A binder for this site must satisfy two kinds of chemistry at once. Part of the surface is greasy, built from isoleucine, valine, alanine and proline side chains. Around it lie charged and polar groups, which reward a partner of opposite charge or a well-matched hydrogen bond and penalize a careless one. The target is the restriction alleviation protein Lar from Lachnospiraceae, and the sequence used may be only one domain of it. The binder is a minibinder of 89 residues. Every structure and every outcome below was computed by a prediction model; none was measured in the laboratory.

Target sequence: MRKEWIDIIPQIANDFDSIHQIKCPNCGKNEMEYIYIGDKKTKIGYLQIWCNECLKGIYVSRAVAPQNARFVTYDDDLKNIVPKYEFIEG

Starting binder: QLEYYDFNGKPIYYDPSIPYNGGFDVEGLSEKQLVLFSLVIALALEYLDSEEAKKFVKKAIKIVKKNKNMSEKEKKKLIKLLEEFVKSL

Computed backbone of the complex, before any changes:
């Protein structure tokens, strides 16, 4: 299961809006969402990817975000932005 | 800032000395190249053993070849770096 989630990320890396057309590997619904959380100056941070239907997800702990990415800082109120999802275990 | 918590309550360590570039020279890469390269490197190192990482990066190279958002020049340069990363695994 985790490898299927990992394989999604290179496919959307230069077109993150396309995530909304990808079926969740766990439940099959088109409910995938992303956000970067990090430092605005460097655009380095955590990429969070989850399914809003089944609340499974994965993250990448140190990645470069595109300038127009959905992006918040570590100081933002994350609980109103990212749901509490369960990390996909392999 | 050495410590941060995700929304699942797990500690996350932010260490600015850890390179997002996997130790490779990324000078002159476009934003699109850096975004993809950093994600591939991080996923390979965070989640996969050496053999799994090689397979994953080879899949990523195929995805780069089909990428609609990079020029052919950008693809060629990025593929070269990814192939060198495979050799380091």
């Amino acid at each position: 299961m985790r490898k299927e989630w990992i394989d999604i990320i290179p496919q959307i890396a230069n077109d993150f809006d396309s995530i909304h057309q990808i079926k969740c590997p766990n439940c099959g619904k088109n409910e995938m969402e992303y956000i970067y959380i990090g430092d605005k100056k460097t655009k380095i941070g955590y990429l969070q990817i989850w399914c809003n239907e089944c609340l499974k997800g994965i993250y990448v702990s140190r990645a470069v975000a595109p300038q127009n990415a959905r992006f918040v800082t570590y100081d933002d109120d994350l609980k109103n932005i990212v749901p509490k999802y369960e990390f996909i275990e392999g | 800032q050495l410590e941060y918590y995700d929304f699942n309550g797990k500690p996350i360590y932010y260490d600015p000395s850890i390179p997002y570039n996997g130790g490779f020279d990324v000078e002159g890469l476009s934003e699109k190249q850096l975004v993809l390269f950093s994600l591939v490197i991080a996923l390979a190192l965070e989640y996969l053993d050496s053999e799994e990482a090689k397979k994953f990066v080879k899949k990523a190279i195929k995805i780069v070849k089909k990428n609609k958002n990079m020029s052919e020049k950008e693809k060629k340069k990025l593929i070269k770096l990814l192939e060198e990363f495979v050799k380091s695994l």

In the starting model, the binder's first helix did much of the work. Its Val35, Leu39 and Leu43 lay against the target's greasy patch, which includes Ile6, Ile9, Ala13, Val60 and Val64, while Ser38, Glu46 and Tyr47 made hydrogen bonds nearby. On the second helix, Glu52 and Lys59 paired with the target's Lys3 and Asp7, and Phe56 and Ile63 reached its Pro10. An N-terminal stretch of strands and loops touched Tyr46 and Arg62. This binder was the first reference.

Design 1: P16Q/I18F

Both substitutions sat in the binder's N-terminal loops. Together they were computed to be unfavorable, so the reference stayed. Pro16 had made no steady contact, and Gln16 only brushed the target's Asp39 and Arg62. Phe18 kept what Ile18 had, a backbone hydrogen bond to Arg62 and contact with its side chain. Small losses along the first helix accompanied the change, but the contacts do not clearly explain the result.

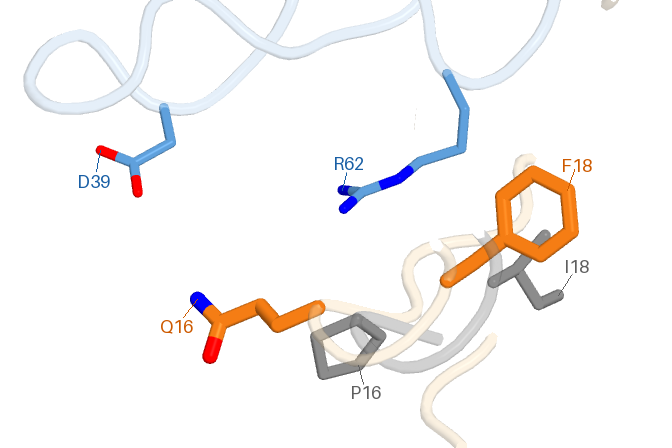
P16Q and I18F near Asp39 and Arg62 of the target, with old side chains in gray, new ones in orange and target residues in blue. In every panel, a dashed line is a polar contact in that particular model; the text counts only contacts that most of the models share.

Design 2: L34Y/Y47F

These two first-helix substitutions were computed to be strongly unfavorable, and the reference was kept. Tyr34 gained firmer contact with the target's Val64 than Leu34 had. Phe47 still lay against Arg2, Ile6 and Phe87, but it lost Ile58 and the hydrogen bond to the backbone of Tyr59. Phenylalanine has no hydroxyl group, so losing that bond is a likely part of the cost, though the pair was not separated.

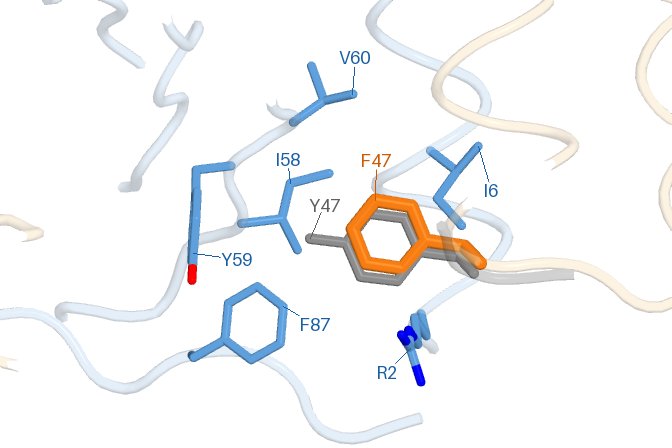
Y47F beside the target's Arg2, Ile6, Ile58, Tyr59, Val60 and Phe87.

Design 3: E52K/I63T

Two second-helix residues changed here, and the result was computed to be strongly unfavorable; the reference did not move. Glu52 had formed a salt bridge with the target's Lys3, and Ile63 had rested against Pro10 and Gln11. The model of the new pair was too uncertain to read contacts from. Lysine at 52 would put like charges near each other, a plausible but unisolated reason.

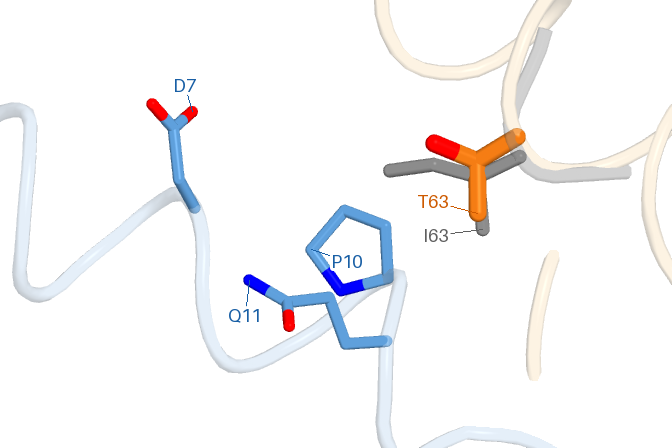
I63T near the target's Asp7, Pro10 and Gln11.

Design 4: I12A/F56M/K59V

This triple substitution was computed to be unfavorable, leaving the reference in place. Ala12, on the second strand, lost Ile12's contact with the target's Tyr46. On the second helix, Met56 no longer held Ile6 and Pro10, and Val59 lost the salt bridge with Asp7. An uncharged valine cannot replace that pairing, which may be one cost among several. The whole pose also shifted, so no single substitution can be blamed.

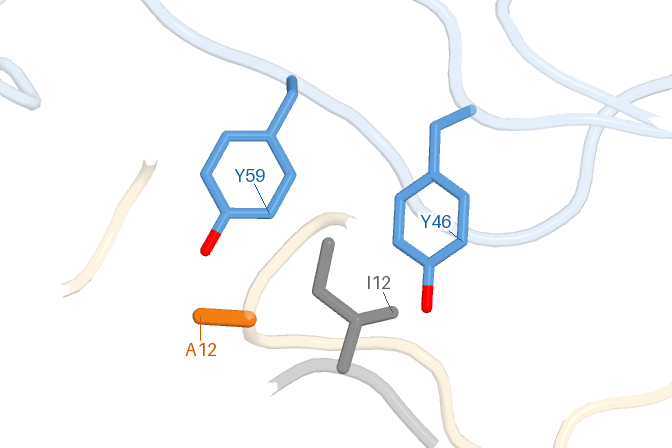
I12A near the target's Tyr46 and Tyr59.

Design 5: V35I/F37Y/V86A

Here one contact residue and two residues without steady target contact were changed. The outcome was computed to be strongly unfavorable, and the reference remained. Ile35 kept the target's Val64, Ala65 and Pro66 but lost Ala13, while the binder's Glu31 lost its packing against Pro66 and Gln67. Isoleucine is larger than valine and may fit less well, but the contacts do not account for so large a drop.

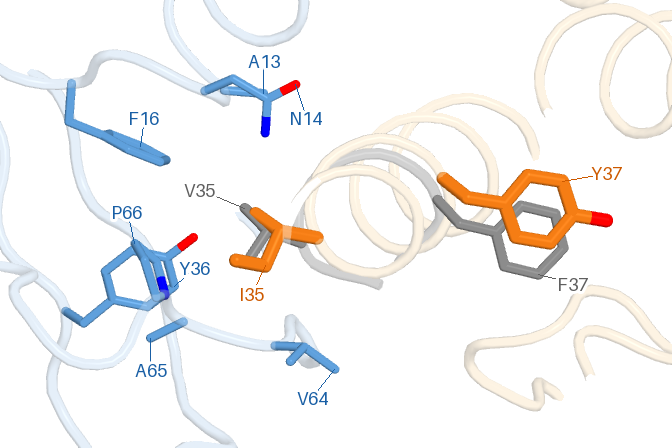
V35I and F37Y with the target's Ala13, Asn14, Phe16, Tyr36, Val64, Ala65 and Pro66.

Design 6: V35I/L48I

V35I returned, now with a substitution in the loop after the first helix. The pair was computed to be strongly unfavorable, so the reference was unchanged. Leu48 had only grazed the target's Ile6, whereas Val35 had been well buried against Ala13, Val64, Ala65 and Pro66. The new model was not reliable enough to show what either isoleucine did, and the cause stays open.

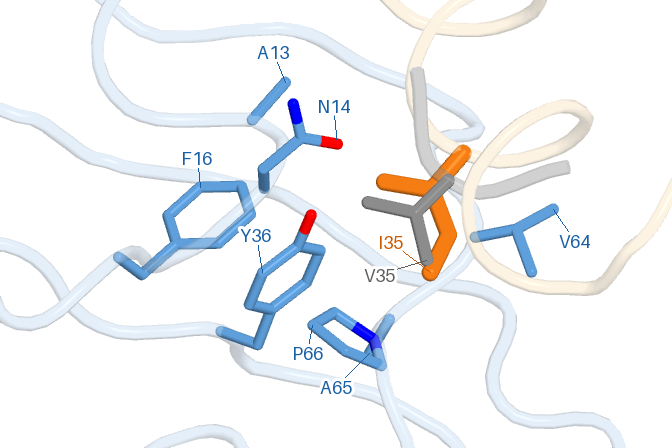
V35I with the target's Ala13, Asn14, Phe16, Tyr36, Val64, Ala65 and Pro66.

Design 7: E46M/N69L

Both substitutions replaced a polar side chain with a greasy one, and together they were computed to be unfavorable. The reference stood. Glu46 had made hydrogen bonds to the target's Ser61; Met46 instead lay against Tyr59, Val60 and Ser61. Leu69, in a loop, lost Asn69's contact with Asn14. Methionine cannot supply the charged, hydrogen-bonding group that glutamate offered, which probably contributed.

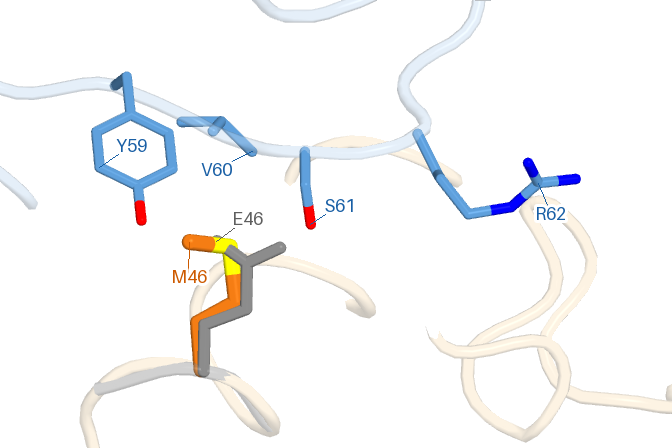
E46M beside the target's Tyr59, Val60, Ser61 and Arg62.

Design 8: K32G/L34V

Two substitutions near the start of the first helix were computed to be unfavorable, and the reference was retained. Lys32 had made a backbone hydrogen bond to the target's Asn14; Gly32 only grazed that residue. Val34, like Leu34, had slight contact with Val64. Glycine is flexible and tends to weaken helices, a possible reason, but L34V was present too.

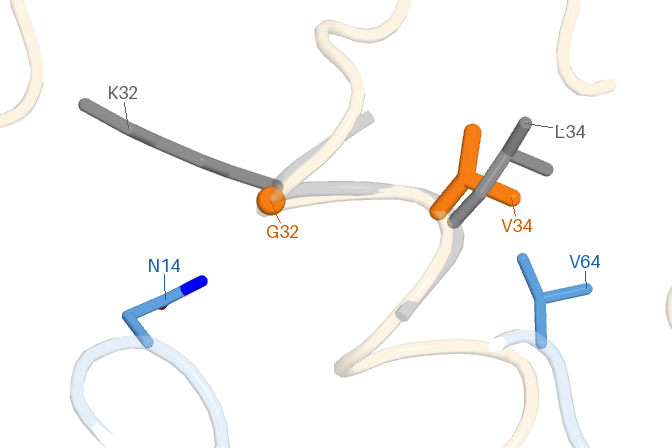
K32G and L34V near the target's Asn14 and Val64.

Design 9: V35I/I63T

This design combined two substitutions already seen in other company. It was computed to be strongly unfavorable, and the reference held. Ile35 again kept Val64, Ala65 and Pro66 of the target but not Ala13. Thr63 lost the contacts Ile63 had made with Pro10 and Gln11. Threonine is smaller and more polar, so it likely suits that greasy contact less well, but the two effects cannot be separated.

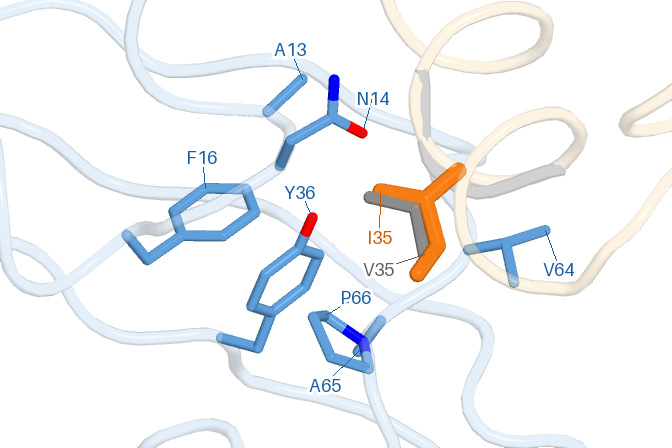
V35I with the target's Ala13, Asn14, Phe16, Tyr36, Val64, Ala65 and Pro66.

Design 10: Q1N/Y14M

Q1N changed a terminal residue that made no steady contact, while Y14M changed a loop residue at the interface. The pair was computed to be neutral, and the reference was not replaced. Tyr14 had lain against the target's Arg62; Met14 turned to Tyr46 instead. One contact apparently stood in for another, even though a few first-helix contacts also disappeared.

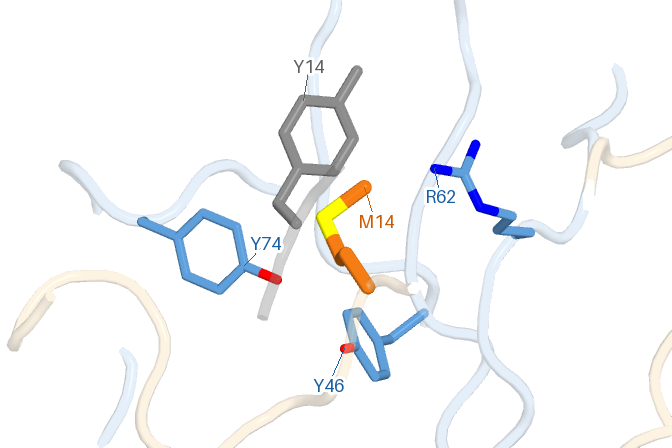
Y14M with the target's Tyr46, Arg62 and Tyr74.

Design 11: Y13A/E52L

Tyr13, in an N-terminal loop, had no steady target contact; Glu52 held its salt bridge with Lys3. Substituting both was computed to be strongly unfavorable, and the reference stayed. The new contacts could not be read with confidence. Leucine carries no charge and cannot pair with the target's lysine, which may have mattered, but losing Tyr13 could also have harmed the binder itself.

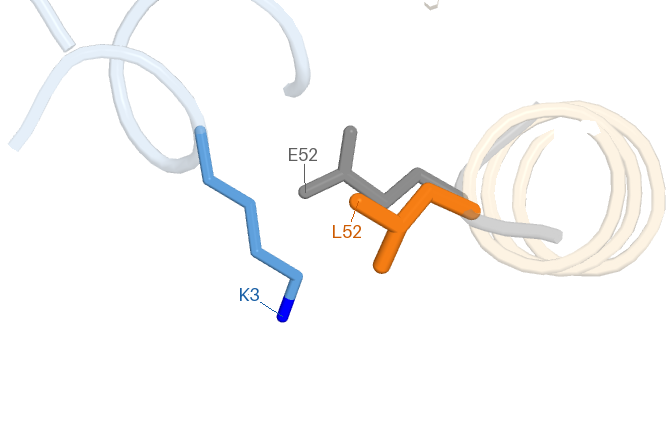
E52L near the target's Lys3.

Design 12: K10P/L39E/K59Q

This triple substitution was computed to be strongly unfavorable, so the reference carried on. Leu39 had sat among the target's Ile9, Ala13, Phe16, Val60 and Ala63, and Lys59 had paired with Asp7. Lys10, on a strand, had scarcely met Phe87. No trustworthy pose emerged for the new side chains. A negative charge at 39 would suit such greasy surroundings poorly, a likely but unisolated cause.

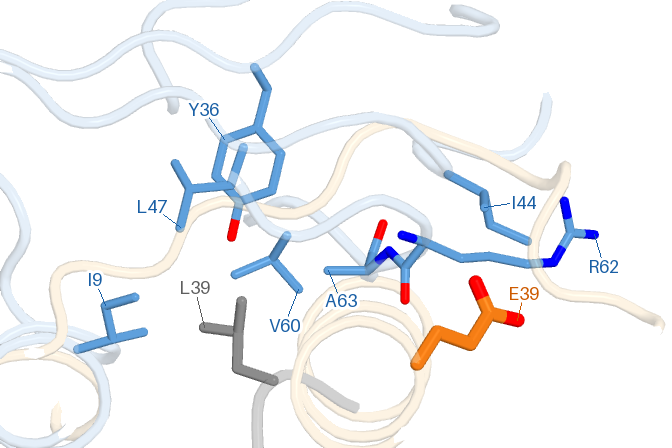
L39E, laid onto the earlier design's pose, with the target's Ile9, Tyr36, Ile44, Leu47, Val60, Arg62 and Ala63.

Design 13: L39I/N67S

One first-helix and one loop substitution were combined here. The pair was computed to be favorable and became the new reference. Ile39 kept Ala13 and Ala63 of the target and met Leu47, but gave up Ile9, Phe16 and Val60. Ser67 retained the hydrogen bond to Asn14. Elsewhere, Leu36 gained Pro10 and Leu48 gained Ile6, while Lys32 lost Asn14. The contacts, some gained and some lost, do not settle why this design did better.

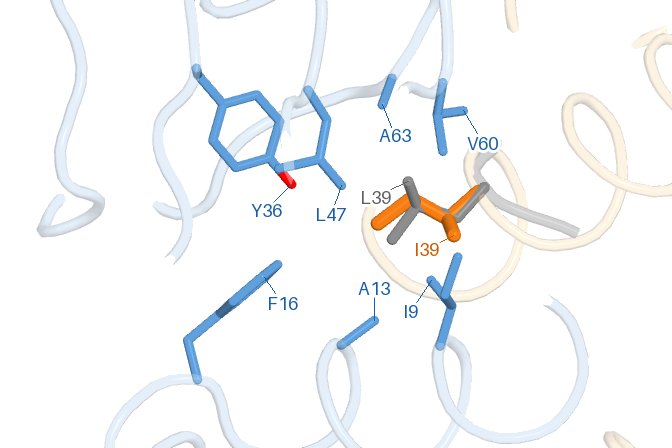
L39I with the target's Ile9, Ala13, Phe16, Tyr36, Leu47, Val60 and Ala63.

Design 14: I12S/L48Q/A60H

Built on the new reference, this triple substitution was computed to be strongly unfavorable and was not carried forward. Ser12 exchanged Ile12's greasy contact with the target's Tyr46 for a hydrogen bond. Gln48 lost Ile6, and His60 still touched Pro10 as Ala60 had. Polar glutamine is probably a poor match for Ile6, though three substitutions came together.

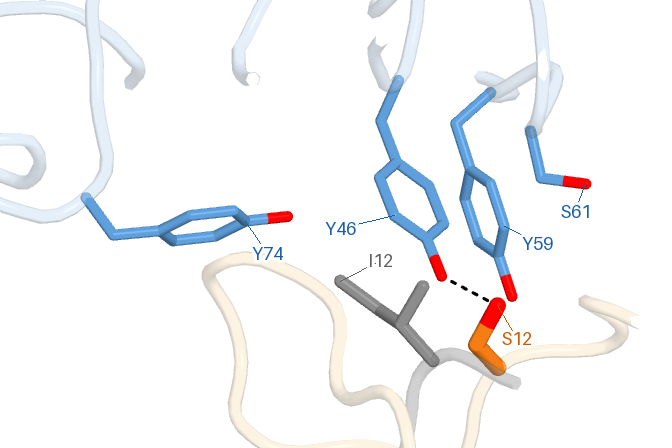
I12S near the target's Tyr46, Tyr59, Ser61 and Tyr74.

Design 15: K10P/Y14L/I39Y

These substitutions, two in the N-terminal region and one on the first helix, were computed to be strongly unfavorable. The reference persisted. Ile39 had lain against the target's Ala13, Leu47 and Ala63, while Lys10 and Tyr14 had made only light contacts. The new positions could not be modelled with confidence. Tyrosine is much larger than isoleucine and may not fit at 39, but K10P remains an equally open suspect.

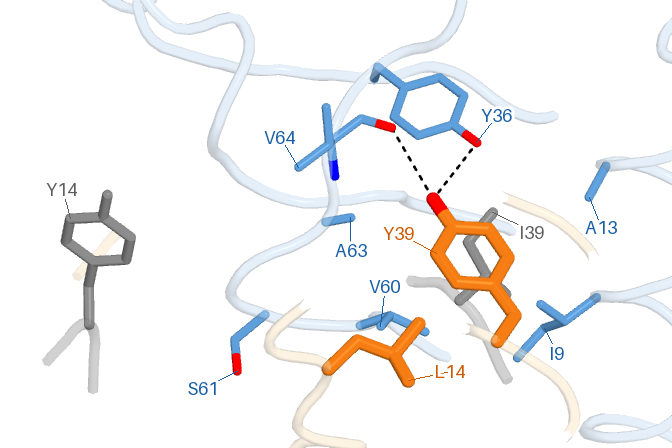
Y14L and I39Y with the target's Ile9, Ala13, Tyr36, Val60, Ser61, Ala63 and Val64.

Design 16: Y14D/I18W

Two N-terminal loop residues were substituted, and the result was computed to be neutral; the reference was left as it was. Asp14 made only light contact with the target's Tyr46 and Arg62, much as Tyr14 had with Ser61 and Arg62. Trp18 kept the backbone hydrogen bond to Arg62 and added side-chain contact. That bond does not depend on the side chain directly, which may be why the position tolerated the change.

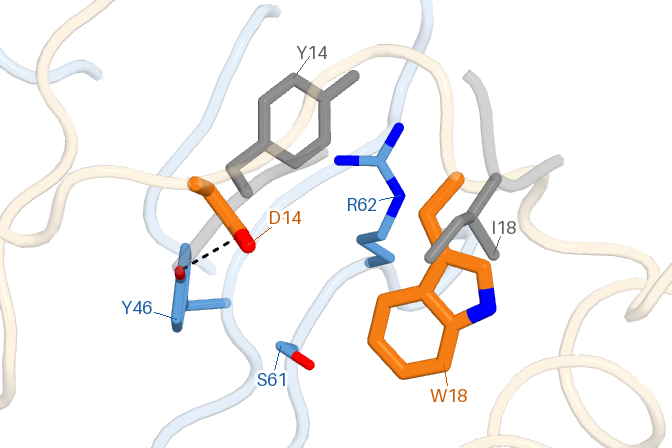
Y14D and I18W near the target's Tyr46, Ser61 and Arg62.

Design 17: P11V/I12V/L81M

Two neighbors on the second strand changed together with a third-helix residue. The combination was computed to be favorable and became the reference. Val12 touched the target's Tyr46 more lightly than Ile12 had, and neither position 11 nor 81 made steady contact before or after. Phe56 gained Asp7, while Glu46 lost one of its hydrogen bonds. The contacts do not explain the gain, which may arise within the binder.

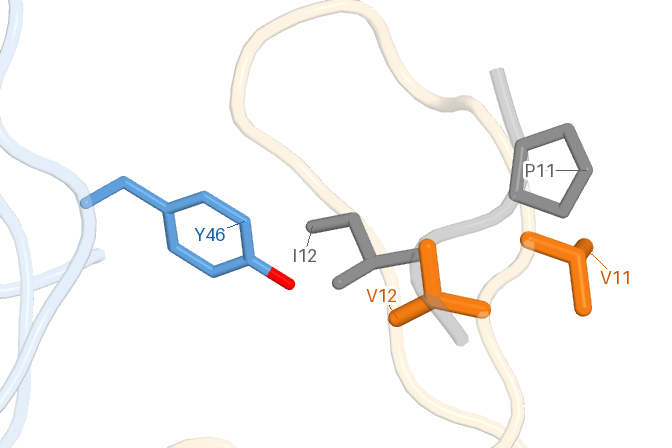
P11V and I12V near the target's Tyr46, with the old binder laid onto the new pose.

Design 18: Y47L/F56W

Two aromatic residues, one on each of the first two helices, were replaced. The result was computed to be strongly unfavorable, and the reference was kept. Leu47 held Ile58 of the target but lost Ile6, Phe87 and the side-chain hydrogen bond to the backbone of Tyr59. Trp56 kept Ile6 and Pro10 but not Asp7. Leucine has neither an aromatic ring nor a hydroxyl group, a probable part of the loss.

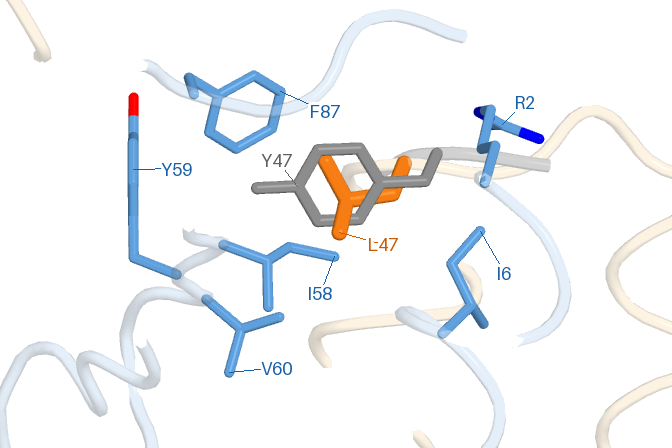
Y47L with the target's Arg2, Ile6, Ile58, Tyr59, Val60 and Phe87.

Design 19: L34I/S38Q/I39L

Three first-helix residues changed, with position 39 returning to leucine. The design was computed to be strongly unfavorable, so the reference was not displaced. Ile34 lost the target's Val64, and Gln38 lost Ser38's hydrogen bond to that residue's backbone. Leu39 kept Leu47 and exchanged Ala63 for Val60. Glutamine's greater bulk may disturb the close contact at 38, but the three effects cannot be divided.

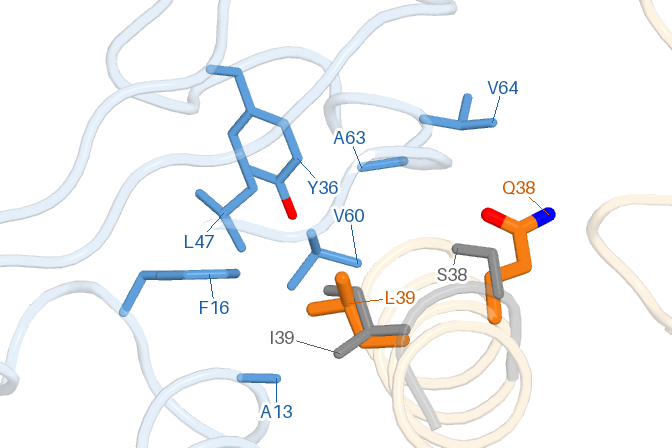
S38Q and I39L with the target's Ala13, Phe16, Tyr36, Leu47, Val60, Ala63 and Val64.

The design that finished best

The best design overall was design 17, which carries L39I/N67S and P11V/I12V/L81M. Against the starting binder it was computed to be strongly favorable.

Final binder: QLEYYDFNGKVVYYDPSIPYNGGFDVEGLSEKQLVLFSIVIALALEYLDSEEAKKFVKKAIKIVKKSKNMSEKEKKKLIKMLEEFVKSL

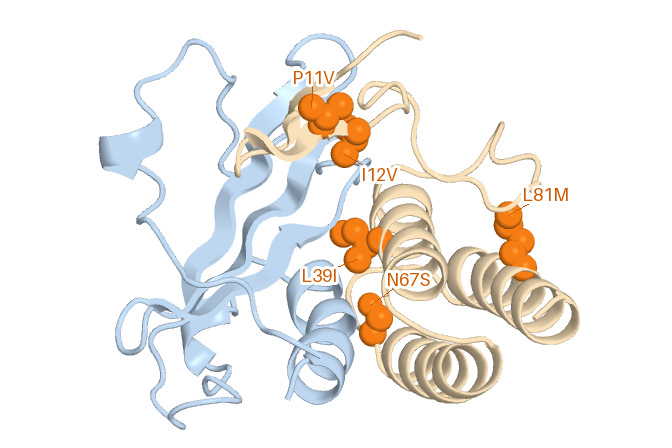
The whole final complex, with the target in pale blue, the binder in pale orange and the side chains that differ from the start as orange spheres.

What this target wants from a binder

The predictions favor a first helix with a greasy, closely fitted face. Val35 meets the target's Val64, Ala65 and Pro66, and all three designs with isoleucine there did much worse, though never with that substitution alone. Position 39 favors a medium-sized greasy side chain, with isoleucine in the best design; glutamate and tyrosine appeared only in failing combinations. Leu34 and the small, hydrogen-bonding Ser38 are also best kept.

Tyr47 appears to need both its ring and its hydroxyl group, since phenylalanine and leucine each lost the hydrogen bond to Tyr59's backbone. Glu46 suits Ser61 better than methionine did, as far as one combined test can show.

On the second helix, the predictions favor charge pairing: glutamate at 52 for Lys3 and lysine at 59 for Asp7. Between and beyond them, Phe56 and Ile63 should stay greasy to cover Ile6 and Pro10. Serine at 67 can keep the hydrogen bond to Asn14.

The N-terminal region is more forgiving in places. Position 14 accepted methionine or aspartate without a predicted penalty, and position 18 accepted tryptophan in one pairing. At position 12, valine is favored over alanine or serine. Avoid reversed or missing charges opposite Lys3 and Asp7, polar groups in the greasy patch, and proline at position 10, remembering that most of these warnings come from substitutions tested together.